Scientist: The target is RNA 2',3'-cyclic phosphodiesterase from Alphaproteobacteria: MRTFIALDLPEETREQLSDLQGLLRVGRHVPEENLHLTLSFLGEQPLPALEALHEVLCDLPPREVVLRLSGLDILGSRQPKLLFIRAERSGPLAALRREVLTAVRLAGIELPRTRFRPHVTLARFSRDMEERDAAHLGRFLQTHGDRALPEVVAEQVTLYQSVLREDGARYDPLASYPLVPMAGET

The starting minibinder is: GLEELAKMSDEEVLEYLLKNIEKFTKSEKKEYAGIVEELIPKVKNPGISYIYYAMIDLLGLEPEEAEFYEILEIIEAELKKVREERNQ

Predicted complex (target, then binder):
Amino acid sequence: MRTFIALDLPEETREQLSDLQGLLRVGRHVPEENLHLTLSFLGEQPLPALEALHEVLCDLPPREVVLRLSGLDILGSRQPKLLFIRAERSGPLAALRREVLTAVRLAGIELPRTRFRPHVTLARFSRDMEERDAAHLGRFLQTHGDRALPEVVAEQVTLYQSVLREDGARYDPLASYPLVPMAGET
Amino acid sequence: GLEELAKMSDEEVLEYLLKNIEKFTKSEKKEYAGIVEELIPKVKNPGISYIYYAMIDLLGLEPEEAEFYEILEIIEAELKKVREERNQ
Repeated sequence: MRTFIALDLPEETREQLSDLQGLLRVGRHVPEENLHLTLSFLGEQPLPALEALHEVLCDLPPREVVLRLSGLDILGSRQPKLLFIRAERSGPLAALRREVLTAVRLAGIELPRTRFRPHVTLARFSRDMEERDAAHLGRFLQTHGDRALPEVVAEQVTLYQSVLREDGARYDPLASYPLVPMAGET
Repeated sequence: GLEELAKMSDEEVLEYLLKNIEKFTKSEKKEYAGIVEELIPKVKNPGISYIYYAMIDLLGLEPEEAEFYEILEIIEAELKKVREERNQ
């Protein structure tokens, strides 16, 4: 089962990102419901490992993580493949990711050490772009590349299954783990 | 090595790399990226050429990085398209 652990975006943030996507008329938009900030890709994992991971993640302590989404960029050596918005790698966000990686190790899943470069992917590009499409992407980045969204508090971490389809990936939530204390606690 | 990959079809090369990429050392990733760069000028199918460039991007990433599986999804989708186009 191909899986990953992500920080869910509040609805307000997803709507703001969807509005920004609407200004981009090339590539394939990531559907609003699929917008997320990945904390750890797990790759293909057997169900027993995911069950062990779930047990550990159930004890993930709540914490306040403020998301600061700012700055668009692309990935692709010859031509664009991904368009994304960066997230500030704050102390709390980095600490959350370290706790998630600790849970992954406690579940017996080995992953190489990597740098954490938090971001939200907005669009994907699959083949050679026509000249006018590339020009549009260039103008879009020139106009919106420094875009910053209002700060928002992250609400939960979710373990997702990734299912590859002809029209793109579908992300099915397997379990969620709240980061925010329940409303009404005094 | 280059000799082994030079004897393979483009799809065989891609399948080999995808099967083994999570196990490659940092040195092997650099070597295979160089080999793929040498294969690209010989490729006539623009879909395969695009996939080889995406493979170079993938070889520059670690498996637990968010971009790794995002690029992998692109590669898998494009390879499926290339296969379907040949059947037409």

All structures and effects on binding discussed here are computed, with none measured.

The first trial is D57V, in binder helix 4. The aspartate rests against target G76, hydrogen-bonds to S77 and forms a salt bridge with K81. How does valine fare?

Colleague: It is predicted to be deleterious, so the start remains the parent sequence. The variant has no reliable pose, but valine cannot make side-chain hydrogen bonds, which this polar site probably needs.

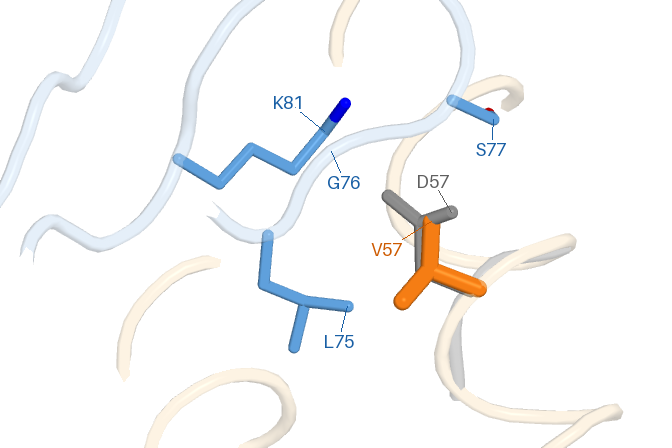
D57V overlaid on the parent pose near target S77 and K81, with the old side chain gray, the new one orange and target residues blue. Only one of the repeated predictions is pictured each time, with dashes for its possible hydrogen bonds; the text counts only contacts that most of the models share.

Scientist: In helix 5, binder E78 pairs with target R127. What about E78T?

Colleague: That is expected to hurt and is dropped. Its placement on the target is uncertain. A short, beta-branched threonine may suit the helix poorly and fail to reach the target.

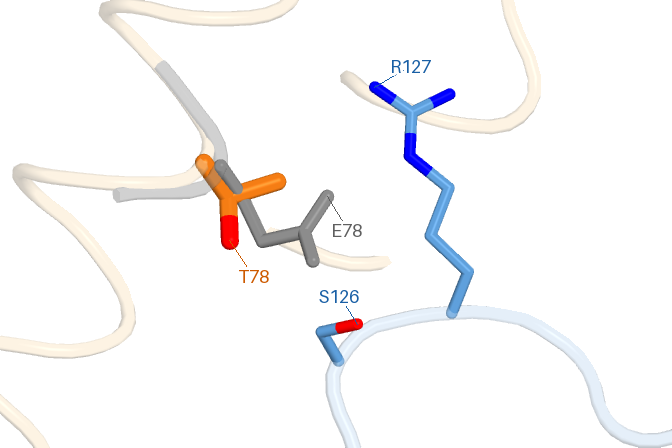
E78T overlaid on the parent pose, beside target S126 and R127.

Scientist: Y53S replaces a helix 4 tyrosine that lies against target R78. What happens?

Colleague: The variant is superior by the score and becomes the parent sequence. Serine keeps the R78 contact and hydrogen-bonds to target K81. Binder I40 now meets target R78, binder D57 meets target L75, and binder Y50 bonds to the backbone of target P80. Removing the ring probably lets this target loop settle closer.

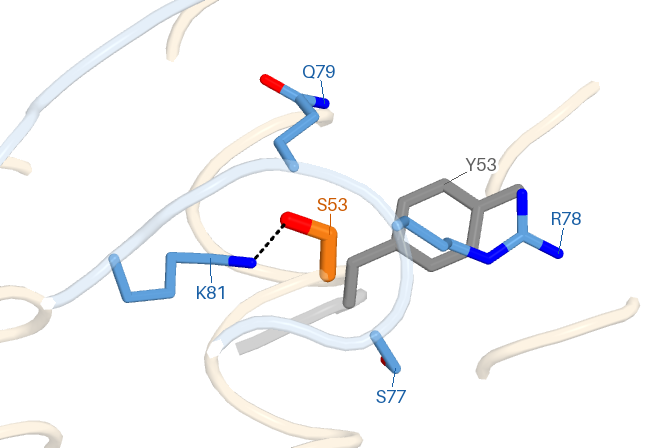
Y53S with target S77, R78, Q79 and K81.

Scientist: And I74Y? That helix 5 isoleucine sits against target K81, L82 and R124.

Colleague: It is predicted to be strongly deleterious, and isoleucine stays. No dependable pose emerges, though I suspect the ring is too large for the space between those residues.

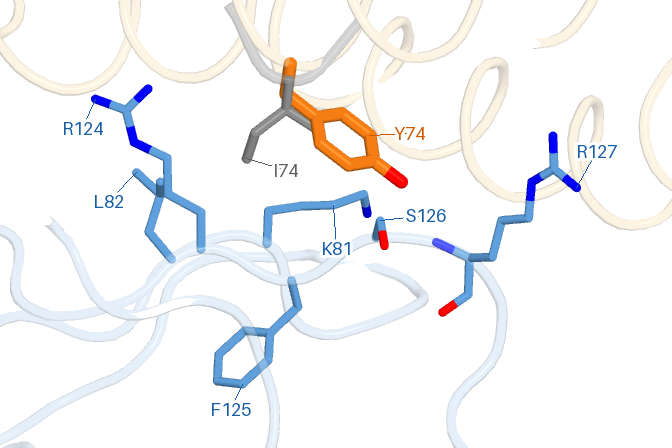
I74Y overlaid on the parent pose, among target residues including K81, L82 and R124.

Scientist: Binder Y50, in helix 4, touches target Q79, K81, S126 and R127, and hydrogen-bonds to the backbones of P80 and F125. What does Y50E do?

Colleague: It is far inferior by the score and is discarded. The complex cannot be modelled with confidence. Glutamate presumably cannot replace a ring that spans two target loops, despite the positive charges nearby.

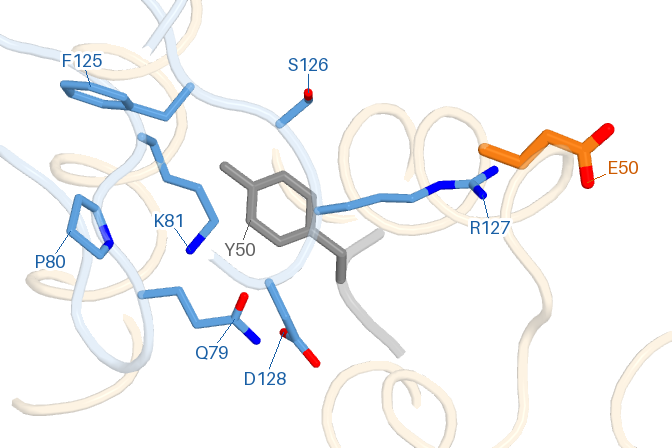
Y50E overlaid on the parent pose, with target Q79 to K81 and F125 to D128.

Scientist: E64G changes a binder loop residue that contacts target L111 and P112 and hydrogen-bonds to T114. How does it compare?

Colleague: It is expected to help greatly, and joins Y53S in the parent sequence. Glycine only grazes target F41, P112 and T114, and binder E62 loses its T114 contact, so the contacts don't explain the gain. Perhaps glycine lets the loop turn with less strain.

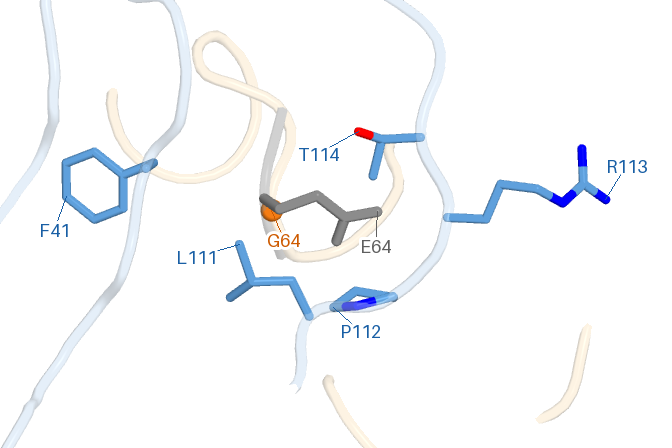
E64G with target F41 and L111 to T114.

Scientist: Its loop neighbor E65 leans on target T114 and forms a salt bridge with R117. What comes of E65S?

Colleague: This substitution is predicted to be beneficial and is carried forward. Serine still touches T114, although binder residues 65 and 67 both lose their bridges to R117, and binder D57 and E67 leave target L75. Meanwhile binder E62 regains T114 and bonds to the backbone of target R115, and binder E73 reaches target A169. A better-seated loop may outweigh the losses.

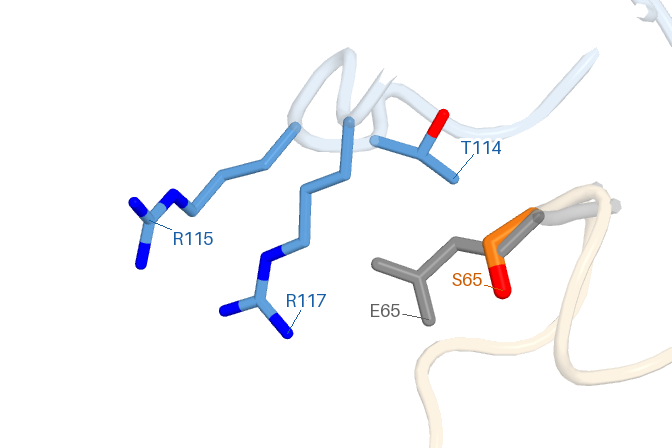
E65S with target T114, R115 and R117.

Scientist: In the same binder loop, P63 only brushes target P112 and T114. What about P63A?

Colleague: The prediction is neutral, so proline stays. Alanine makes equally faint contact, and binder E84 comes near the like-charged target E166. The loop apparently doesn't depend on proline's rigidity.

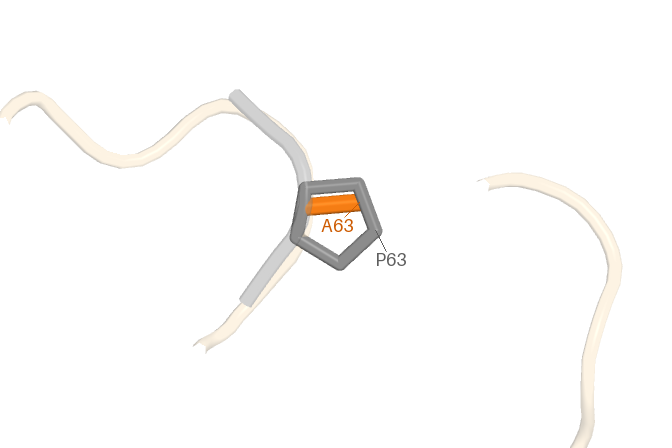
P63A, with no target residue close enough to be drawn.

Scientist: E37M alters a helix 3 glutamate that pairs with target R78. What is the effect?

Colleague: The two designs are about level by the score, and the parent sequence stands. Methionine finds no consistent target contact, which suggests the salt bridge adds little.

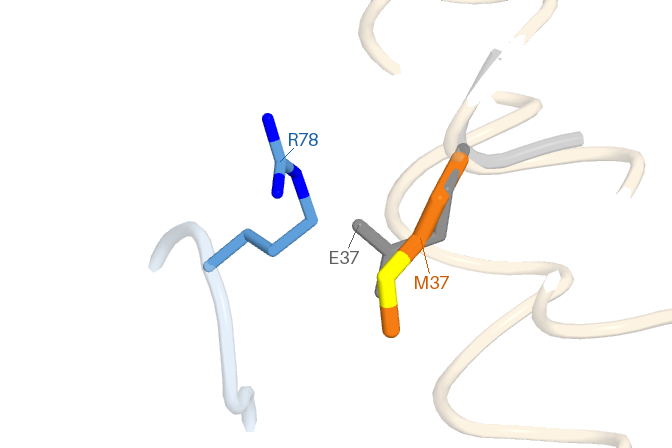
E37M with target R78.

Scientist: Binder E78 now lies along target R127 as well as pairing with its charge. How does E78M do?

Colleague: It is predicted to be neutral and isn't kept. Methionine rests on target S126, and neither it nor binder E85 bridges to R127. Binder Y50 adds contacts with target F125 and D128, and binder S53 bonds to target Q79. Given the threonine result, a long, helix-friendly side chain may matter more here than charge.

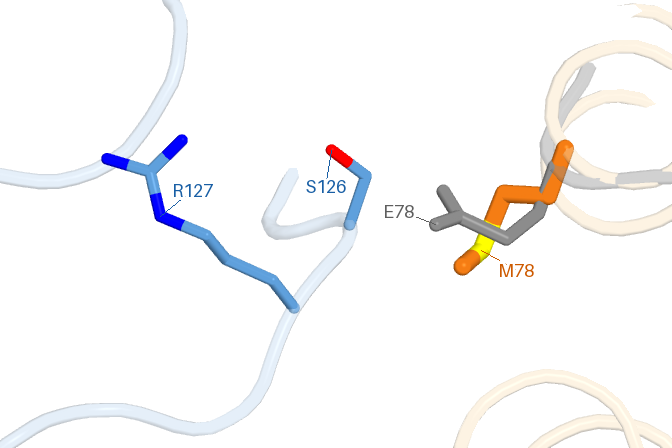
E78M with target S126 and R127.

Scientist: In helix 5, E70 touches target L82 and hydrogen-bonds to H119 and T121. What follows from E70G?

Colleague: It is expected to hurt, so glutamate is retained. Glycine scarcely reaches target L82 and R124, binder E73 loses target A169, and binder E84 approaches target E166. The missing hydrogen bonds are the likely cost, and glycine may also loosen the helix.

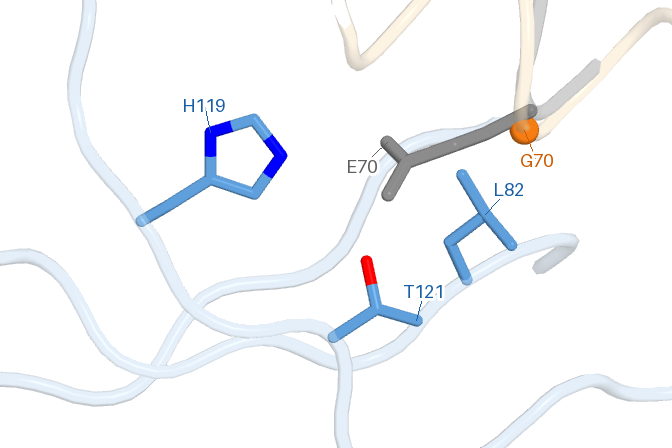
E70G with target L82, H119 and T121.

Scientist: D57N returns to the binder aspartate that engages target G76, S77 and K81. How does the amide compare?

Colleague: It is expected neither to help nor to hurt, and aspartate remains. Asparagine lies against target L75 and hydrogen-bonds to K81. Taken with valine, this suggests the position needs polarity but can do without charge.

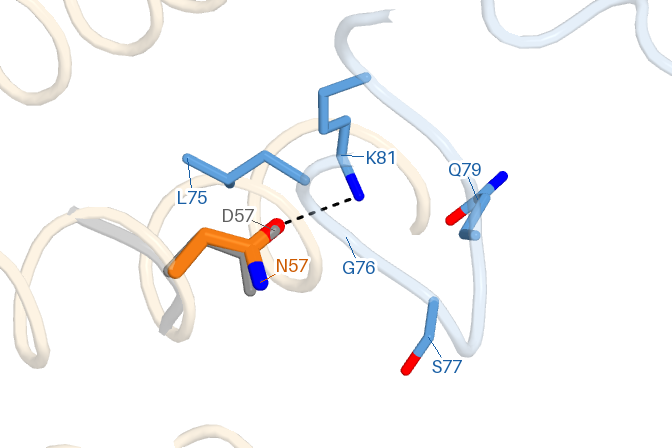
D57N among target residues including L75, S77 and K81.

Scientist: Binder A77, in helix 5, just skims target L164 and G168. And A77I?

Colleague: The score hardly separates it from the parent sequence, which is unchanged. Isoleucine makes fuller contact with both residues, but extra packing there seems to offer little.

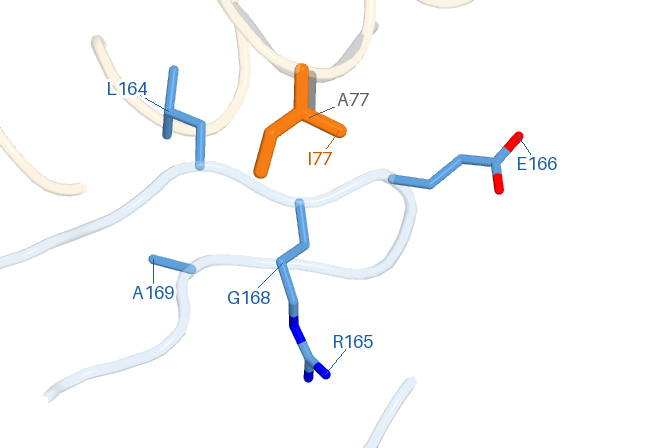
A77I among target residues including L164 and G168.

Scientist: L72D replaces a helix 5 leucine in marginal contact with target R2. What is predicted?

Colleague: A neutral result, so leucine stays. Aspartate also hardly meets R2. Binder E73 gains a salt bridge to that arginine while losing target A169 and Y171, and binder E67 leaves target H119. These shifts may cancel out.

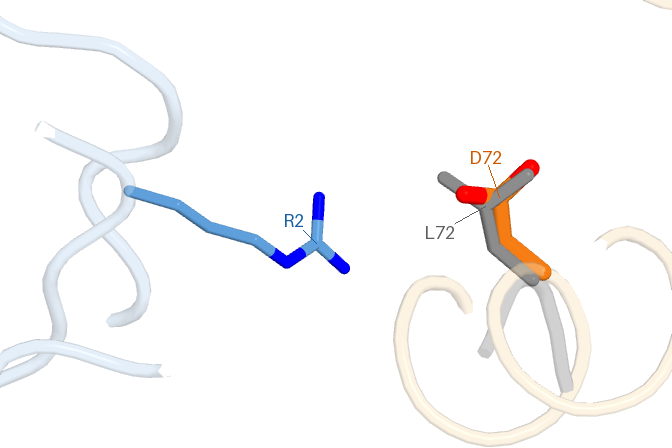
L72D with target R2.

Scientist: Binder E67, early in helix 5, rests on target H119. What does E67W give?

Colleague: It is predicted to be neutral and is not adopted. Tryptophan spreads over target L75, F84, R117 and H119, with a hydrogen bond to H119. The contacts don't explain why that brings no gain.

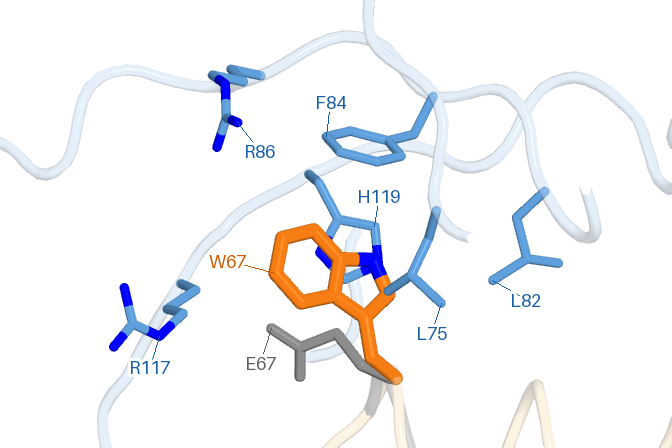
E67W among target residues including L75, F84, R117 and H119.

Scientist: Which design is best overall?

Colleague: The one carrying Y53S, E64G and E65S. It is far superior to the start by the score, and its interface is predicted with confidence: GLEELAKMSDEEVLEYLLKNIEKFTKSEKKEYAGIVEELIPKVKNPGISYIYSAMIDLLGLEPGSAEFYEILEIIEAELKKVREERNQ

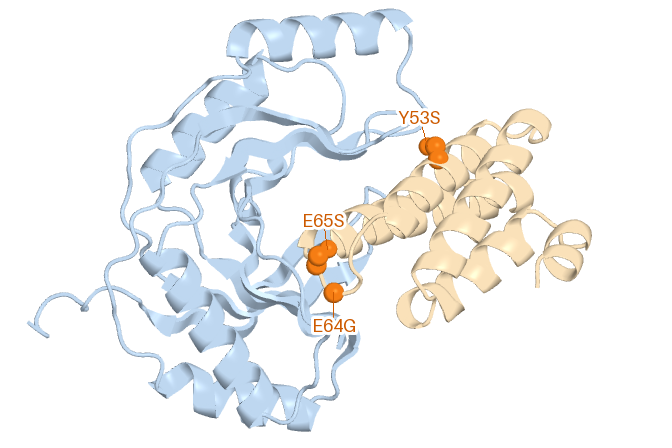
The whole final complex, with the target pale blue, the binder pale orange and the Y53S, E64G and E65S positions as orange spheres.

Scientist: So what does this target want from a binder?

Colleague: The predictions favor an interface carried by binder helices 4 and 5. They favor tyrosine at 50 to span the target loops around P80 and S126, and a compact hydrophobic isoleucine at 74 against target K81, L82 and R124. Glutamate at 70 supplies hydrogen bonds to target H119 and T121, and aspartate or asparagine at 57 engages target K81. Position 78 accepts a long glutamate or methionine.

Small residues are favored elsewhere on the binder: serine at 53, glycine at 64 and serine at 65. Added bulk at 67 or 77 brings no predicted benefit. The changes to avoid are glutamate at 50 and tyrosine at 74 above all, followed by valine at 57, glycine at 70 and threonine at 78.